# Reshaping a minibinder for a DUF1579 domain-containing protein

The target, a DUF1579 domain-containing protein from Verrucomicrobiota: MYRVILFWAALLSVAATAEAANGNPQLARMAGTWRMDPAASVDLAAWQTMDLTIAVDGGKVTLTRHLAAGRRSYDEVTALDLAKDVNVVPLPWWSANRHLGAYSGGDHTKKVRVQLLEGGRILRTTADFVLDTQQGPHPVNVITDYRLSASGTQLTVIELRSTRNQPLVYVFKRPGDKSIGTAVDGENAE

The starting binder, 65 residues long: QKWSLEEVQEPMNFLKQMLKEDLAEKASLEKNGGTKKQMKEVLSDIKFARKKLKFLRKKEKKALQ

This is the structural model for those sequences.
């Protein structure tokens, strides 16, 4: 009887300690490497694969998109501080551009605002930047929500680009998740 | 999904350039005696580009209607 009470108190102490050590526990659950599931995702991009690495360190979040099309690859890094109103992030080349990897214009940066929504289960970024085009500088706005599933096994990324009429949806799972489909030629060829 | 012509043609143009480069590489490997690994990689990239272009051409046709 007495030992059962002590066991409950120890479990509560461990839970509280883990929560404090991780800061925002929902955001911390997003950390690590995610692999896009092409069968569950909606995109017309030329890239074949996308992995997303999320690093969380207190109030600092680094998002790295690892893009590949065969032997061609590109890493896009967005380092954010949640305490800042605006993060100025280098953007020498935008891999998600409708003009297919156009160089950024202006000062070659993007200005990124970051929010935690739903207690940290949603990370929202709002990015503003300029692309160099043959018709001159073109402003671009991108709103991206990174939403963690309740189980923590899926990360859904919804991207609203001012350059497109429709949202883009990327469904990510942990590397090695057997539910990740191969590139689905028939469904994507729909 | 309702994609505009521009939205479809942009990734198509990228893939057409990729395919052009990969076909030139394939021809070079055939002429100059590339390794089995090199040939396998370039053929895989060609297959990917052709498959994705076939998908996008269907979307392009719908956007032109």
């Amino acid at each position: 009887m007495y030992r059962v009470i002590l066991f409950w108190a120890a479990l509560l102490s461990v839970a509280a300690t883990a929560e404090a050590a991780n800061g925002n526990p929902q955001l911390a659950r997003m950390a690590g490497t995610w692999r896009m599931d092409p069968a569950a995702s909606v995109d017309l991009a030329a890239w074949q694969t996308m992995d997303l690495t999320i690093a969380v360190d207190g109030g600092k979040v680094t998002l790295t998109r690892h893009l590949a099309a065969g032997r061609r690859s590109y890493d896009e890094v967005t380092a954010l501080d949640l305490a800042k109103d605006v993060n100025v992030v280098p953007l020498p080349w935008w891999s998600a551009n409708r003009h297919l990897g156009a160089y950024s214009g202006g000062d070659h940066t993007k200005k990124v605002r970051v929010q935690l929504l739903e207690g940290g289960r949603i990370l929202r970024t709002t990015a503003d930047f300029v692309l160099d085009t043959q018709q001159g500088p073109h402003p671009v706005n991108v709103i991206t929500d990174y939403r963690l599933s309740a189980s923590g096994t899926q990360l859904t990324v919804i991207e609203l680009r001012s350059t497109r009429n429709q949202p883009l949806v990327y469904v990510f799972k942990r590397p090695g998740d057997k539910s990740i489909g191969t590139a689905v030629d028939g469904e994507n060829a729909e | 999904q309702k994609w505009s012509l521009e939205e479809v043609q942009e990734p198509m143009n990228f893939l057409k350039q990729m395919l052009k480069e990969d076909l030139a590489e394939k021809a070079s490997l055939e002429k100059n005696g590339g390794t089995k690994k090199q040939m396998k990689e370039v053929l895989s990239d060609i297959k990917f580009a052709r498959k994705k272009l076939k998908f996008l051409r269907k979307k392009e046709k719908k956007a032109l209607q």

The binder has a short N-terminal loop and two helices. Its loop lies near the target's Leu44, Gln166 and Leu168. The first helix runs from the target's Arg98 and Arg164, across Ala45 and Ala46, to Arg71 and Arg72. The second returns past the target's Arg71, Ala69 and Gln48 toward Asp185.

All structures and outcomes described here are computed, and none has been measured in an experiment. Each mutant carries one replacement and is compared with the incumbent, the best design up to that point.

## The N-terminal loop and the second helix

Changing the binder's glutamine 1 to arginine gives a better predicted binder. The glutamine only grazes the target's Gln166. The arginine lies against the target's Val42 and Gln166 and forms hydrogen bonds with Gln166 and the backbone of Pro167, which suits a long side chain tipped with hydrogen-bond donors. The binder also settles a little differently, bringing its Trp3 against the target's Asp43 and its Phe14 against Trp93, so the gain may not be purely local. This mutant becomes the incumbent.

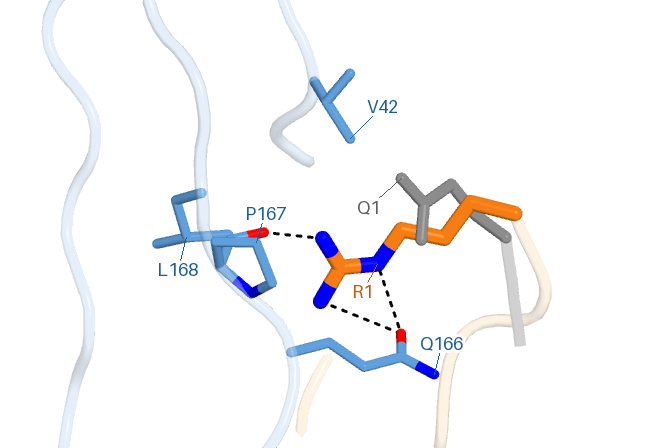
Glutamine 1 to arginine beside the target's Val42, Gln166, Pro167 and Leu168, with the old side chain gray, the new one orange and the target's residues blue. The close-ups each come from a single predicted structure, whose polar contacts are dashed; some don't hold up in repeat predictions, and the text doesn't count them.

With phenylalanine 55 changed to leucine, in the second helix, the modelled interaction is about as strong as before. The ring just brushes the target's Leu44, whereas the leucine rests on Val184. Elsewhere, the binder's Lys59 reaches the target's Leu44 and its Phe14 trades Trp93 for His99, while its Glu6 and Glu10 lose contacts with Arg98. These exchanges appear to cancel, and the incumbent stays.

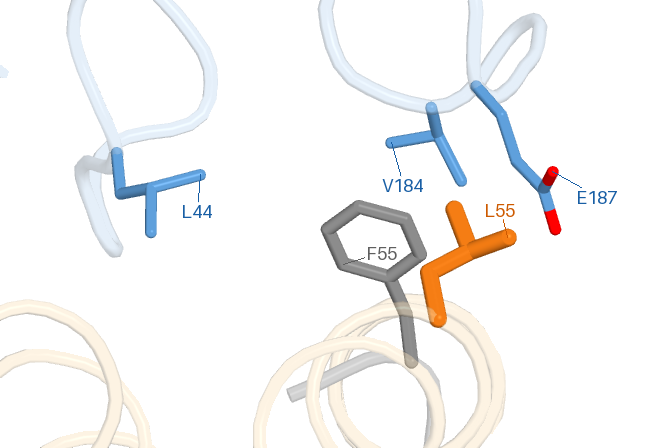
Phenylalanine 55 to leucine, with the target's Leu44, Val184 and Glu187.

## The first helix, from Ala46 to Arg164 on the target

Replacing leucine 15 with isoleucine leaves predicted binding essentially unchanged. Both side chains sit against the target's Ala46. They have the same size and hydrophobic character, and this contact seems indifferent to where the chain branches. Leucine is kept.

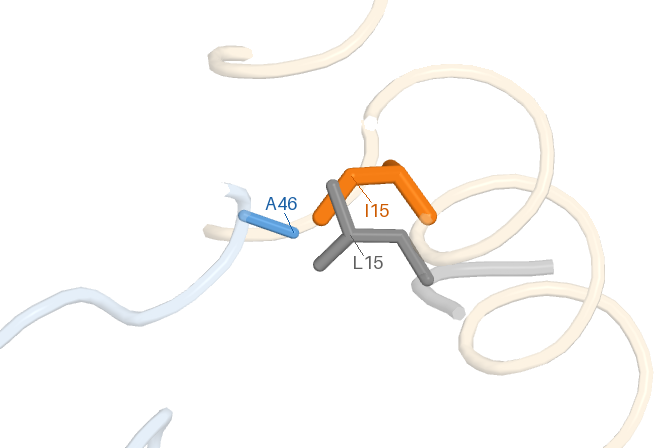
Leucine 15 to isoleucine, next to the target's Ala46.

The mutant with phenylalanine 14 changed to asparagine is expected to be a weaker binder. In the incumbent, the ring touches a nonpolar patch formed by the target's Ala46, Trp47 and Trp93. The mutant cannot be placed reliably on the target, so its contacts are unknown. A plausible cost is that a polar amide gives up water on entering such a patch and gets little in return. The replacement is dropped.

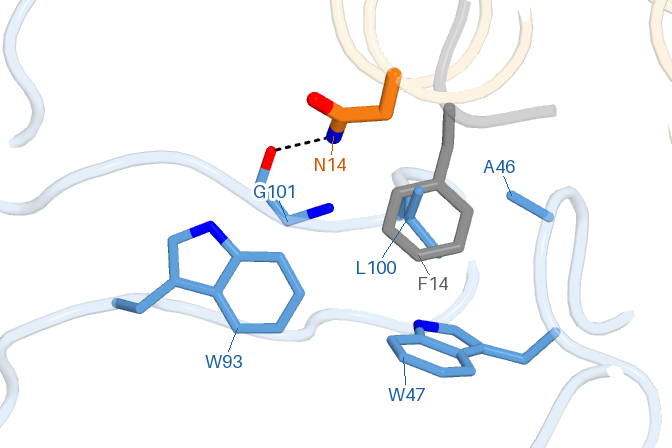
Phenylalanine 14 to asparagine, with the target's Ala46, Trp47, Trp93 and Leu100.

When proline 11 becomes glutamine, the modelled interaction gets much weaker. The proline fits against the target's Leu44, Ala45 and Ala46, and no trustworthy arrangement emerges for the mutant. Glutamine usually suits a helix better than proline does, but here the compact nonpolar ring, or the local shape it imposes, probably matters more. Proline stays.

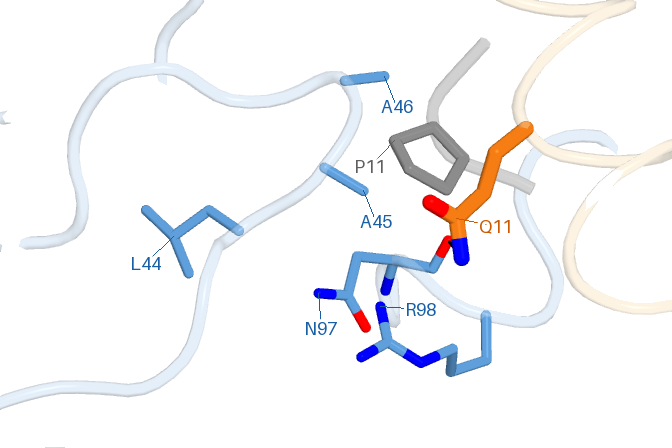
Proline 11 to glutamine, near the target's Leu44, Ala45 and Ala46.

Glutamate 10 to isoleucine makes a far poorer predicted binder. The glutamate lies along the target's Asn97 and Arg98, accepts a hydrogen bond from the Arg98 backbone and forms a salt bridge with Arg164. The mutant's position on the target is uncertain. Isoleucine can make neither polar interaction, which likely explains the loss, and it is not adopted.

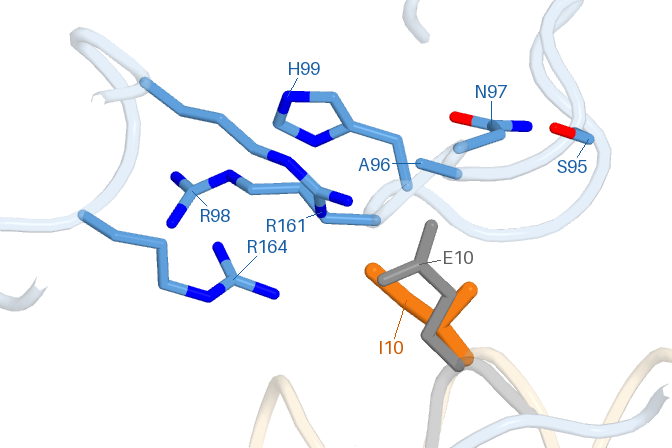
Glutamate 10 to isoleucine, overlaid on the earlier design's pose, with the target's Asn97, Arg98, Arg161 and Arg164.

One helical turn earlier, the change of glutamate 7 to tyrosine is predicted to make the design bind worse. This glutamate also pairs with the target's Arg164. Modelling gives no dependable complex for the mutant, but the result suggests that a bulky neutral ring is a poor substitute for a negative charge here. The incumbent is retained.

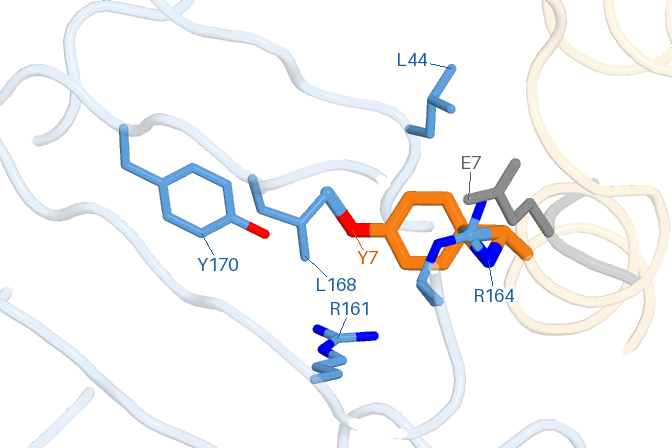
Glutamate 7 to tyrosine, with the target's Leu44, Arg161, Arg164 and Leu168.

## The middle of the first helix

The replacement of methionine 18 with tryptophan is expected to produce a much stronger binder. Methionine touches the target's Arg72 and hydrogen-bonds to it through its own backbone. Tryptophan keeps these interactions and also spreads over the target's Ala46, Trp47 and Ala69. Its broad, rigid ring probably covers nonpolar surface that the slender methionine leaves open.

There are smaller adjustments too. The binder's Phe14 loses touch with the target's Trp47, and its Lys59 meets Leu44. Its Arg1 gains a hydrogen bond to the backbone of the target's Gln166, although it also comes close to the like-charged Arg164. The mutant takes over as the incumbent.

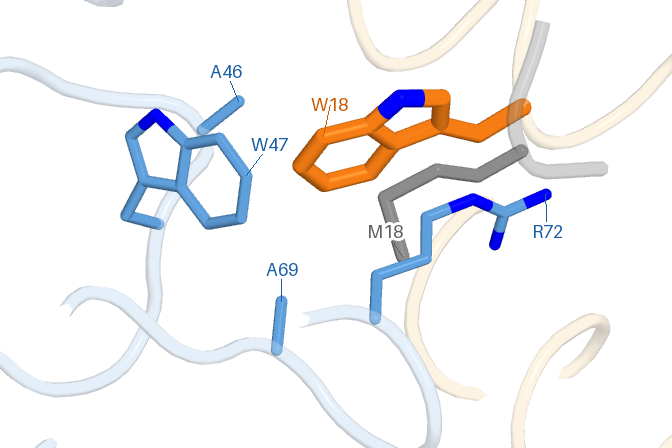
Methionine 18 to tryptophan, among the target's Ala46, Trp47, Ala69 and Arg72.

On this new background, the mutant with phenylalanine 14 changed to valine is predicted to bind better. The ring touches the target's Ala46, Trp93, Asn97 and Leu100, while valine reaches only Ala46. The binder's Lys51 gains contact with the target's Asp185, and its Lys59 leaves Leu44. These contacts do not readily explain the gain. One possibility is that a smaller group fits more comfortably a turn away from the new Trp18. Together with the asparagine result, obtained before Trp18 was present, this suggests that nonpolar character matters more than bulk. Valine joins Arg1 and Trp18 in the incumbent.

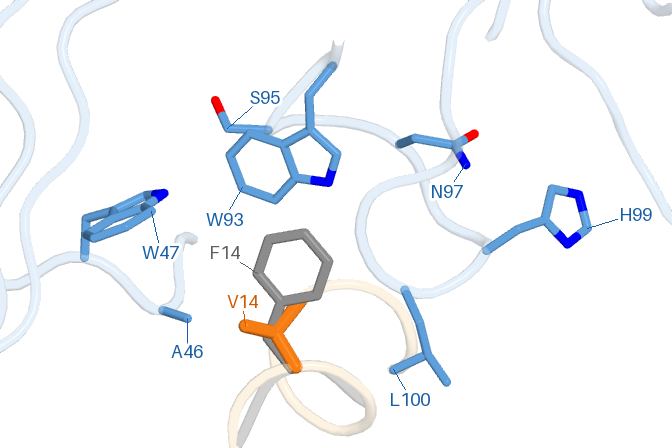
Phenylalanine 14 to valine, with the target's Ala46, Trp93, Asn97 and Leu100.

## Charged positions along both helices

With aspartate 22 changed to asparagine, the design is a much poorer predicted binder. The aspartate forms salt bridges with the target's Arg71 and Arg72, and the mutant has no reliably modelled placement. Asparagine has nearly the same shape but is neutral, so the lost charge is the likely cause. Aspartate remains.

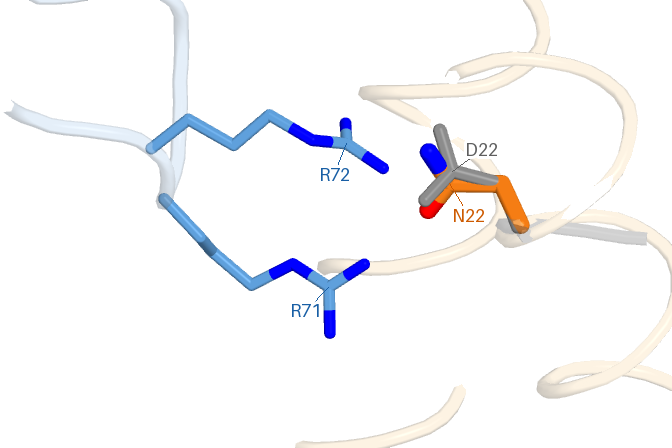
Aspartate 22 to asparagine, superimposed on the earlier design's pose, beside the target's Arg71 and Arg72.

Shortening glutamate 10 to aspartate makes no appreciable difference to the modelled interaction. The aspartate no longer lies against the target's Arg98 but keeps the salt bridge with Arg164. Set beside the isoleucine mutant, this suggests that position 10 needs its acidic group more than a particular length. The incumbent keeps glutamate.

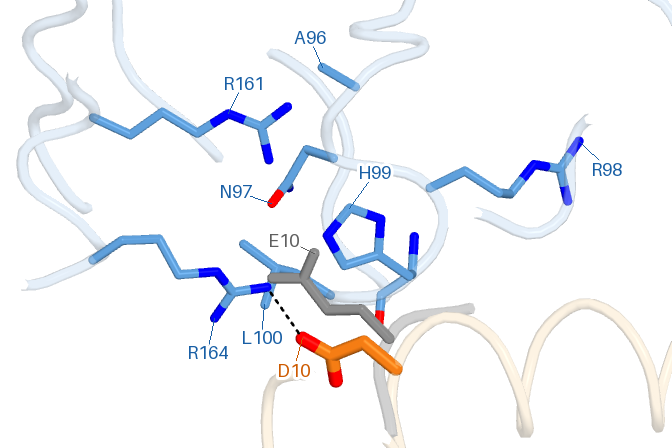
Glutamate 10 to aspartate, with the target's Asn97, Arg98, Arg161 and Arg164.

In the second helix, lysine 51 to tyrosine gives a mutant predicted to bind about as well as the incumbent. The lysine leans on the target's Asp185, while the tyrosine finds no lasting partner. The binder's Phe55 also leaves the target's Asp185 and Gly186, and its Lys59 returns to Leu44. The contacts around Asp185 therefore seem to contribute little. Tyrosine is not carried forward.

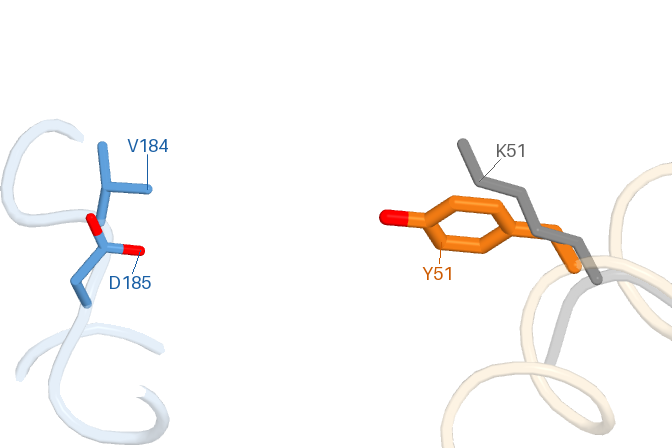
Lysine 51 to tyrosine, near the target's Val184 and Asp185.

Predicted binding also holds steady when glutamate 25, in the first helix, becomes glutamine. A salt bridge with the target's Arg71 turns into a hydrogen bond, and the binder's Lys51 slips away from the target's Asp185. Neutralizing this acid may be tolerated because the amide still engages Arg71 and the binder's Asp22 and Asp45 remain to balance its charge. The incumbent stands.

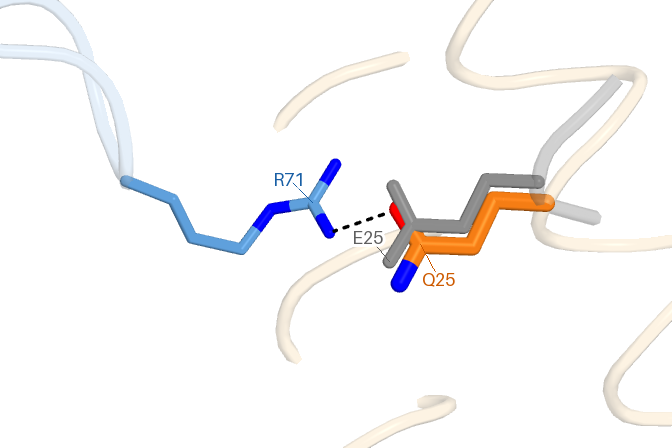
Glutamate 25 to glutamine, facing the target's Arg71.

## The two ends of the interface

Exchanging tryptophan 3 for tyrosine in the N-terminal loop yields a design expected to be a weaker binder. Tryptophan covers the target's Val42, Asp43, Leu44 and Leu168, whereas tyrosine touches only Val42 and Leu44. The binder's Phe55 picks up the target's Leu44, but both it and Lys51 lose Asp185. The smaller ring apparently cannot span this largely hydrophobic patch, and tryptophan is kept.

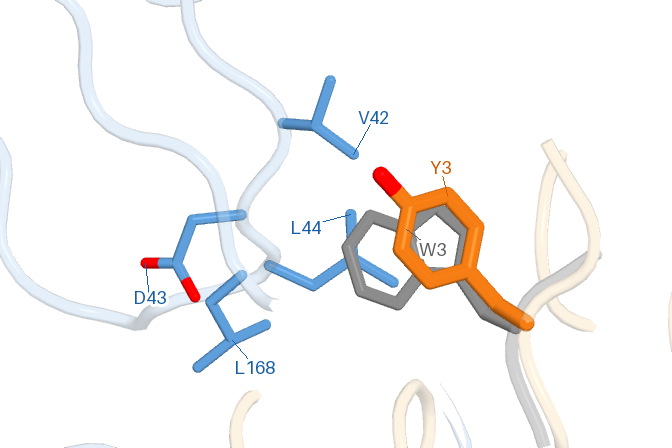
Tryptophan 3 to tyrosine, with the target's Val42, Asp43, Leu44 and Leu168.

Phenylalanine 55 to valine is neither a better nor a poorer predicted binder. The ring's contacts with the target's Asp185 and Gly186 give way to a valine contact with Glu187. Meanwhile the binder's Val14 reaches the target's Leu100, and its Lys52 hydrogen-bonds to the backbone of Ala46 and Trp47. As with leucine earlier, the interface seems to accommodate a smaller nonpolar residue here without net benefit. Phenylalanine stays.

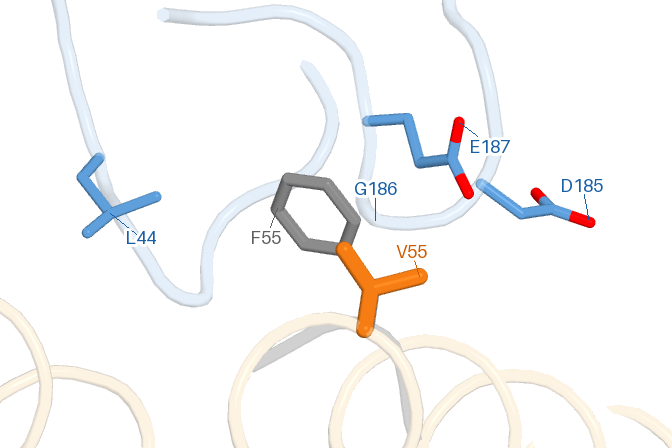
Phenylalanine 55 to valine, with the target's Leu44, Asp185, Gly186 and Glu187.

Lengthening aspartate 22 to glutamate makes the modelled interaction far weaker. The binder takes up a different position on the target, where residue 22 touches and hydrogen-bonds to Gln166 instead of pairing with Arg71 and Arg72. Asparagine preserves roughly the shape and glutamate preserves the charge, yet both fare badly. The inference is that this site needs a negative charge at aspartate's particular reach. The replacement is discarded.

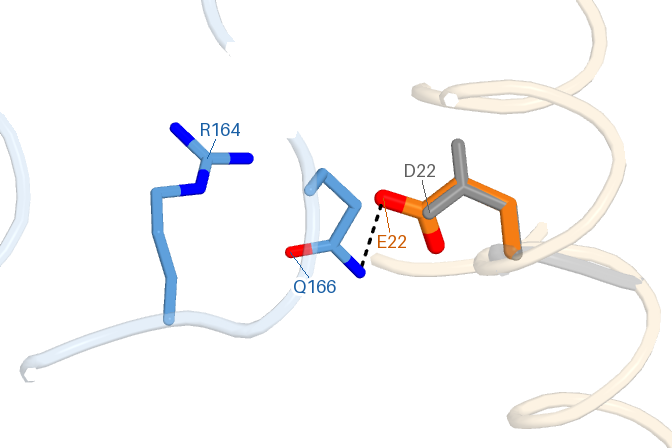
Aspartate 22 to glutamate, with the old binder overlaid on the new pose near the target's Arg164 and Gln166.

Trimming glutamate 41 to aspartate, in the second helix, leaves the design expected to bind much as before. Either residue rests against the target's Arg71 without a salt bridge, so there is probably no precise pairing to disturb. The incumbent is unchanged.

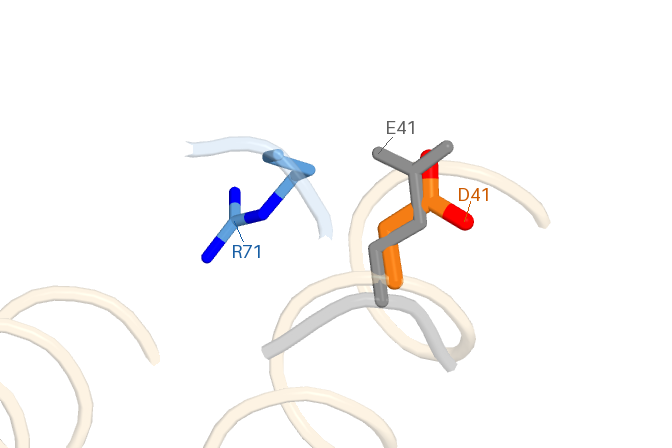
Glutamate 41 to aspartate, beside the target's Arg71.

## The resulting interface

The best design overall combines glutamine 1 to arginine, phenylalanine 14 to valine and methionine 18 to tryptophan. It is predicted to bind far better than the starting design, and its interface is modelled with confidence.

Its sequence: RKWSLEEVQEPMNVLKQWLKEDLAEKASLEKNGGTKKQMKEVLSDIKFARKKLKFLRKKEKKALQ

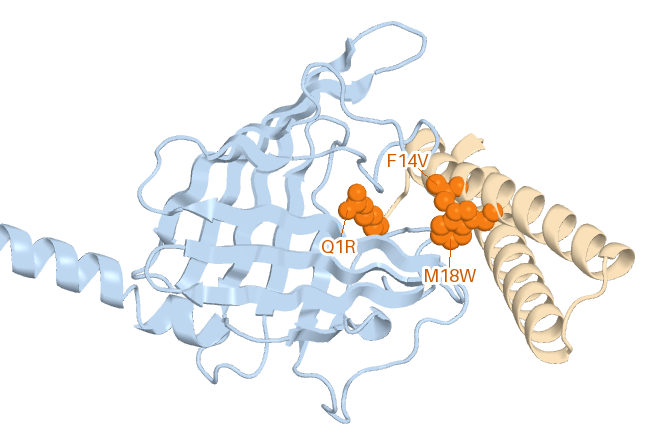
The whole final complex, with the target pale blue, the binder pale orange and the side chains that differ from the start shown as orange spheres.

The predictions favor a nonpolar center fitted around the target's Leu44 to Trp47. On the binder, this means a broad tryptophan at position 18, a small hydrophobic valine beside it at 14, proline at 11, and leucine or isoleucine at 15. In the N-terminal loop, they favor tryptophan at 3 to span the target's Val42 to Leu168 patch, and arginine at 1 to donate hydrogen bonds to Gln166 and Pro167.

On either side of that center, the predictions favor acids facing the target's arginines. Binder position 22 calls specifically for aspartate against Arg71 and Arg72. Toward Arg164, glutamate is favored at binder position 7, and either acid serves at 10. Positions 25, 41, 51 and 55 tolerate the replacements tried but gain nothing from them. The changes to avoid, by these predictions, are polar amides at 11 or 14, a smaller ring at 3, uncharged bulk at 7 or 10, and any change to the charge or length of Asp22.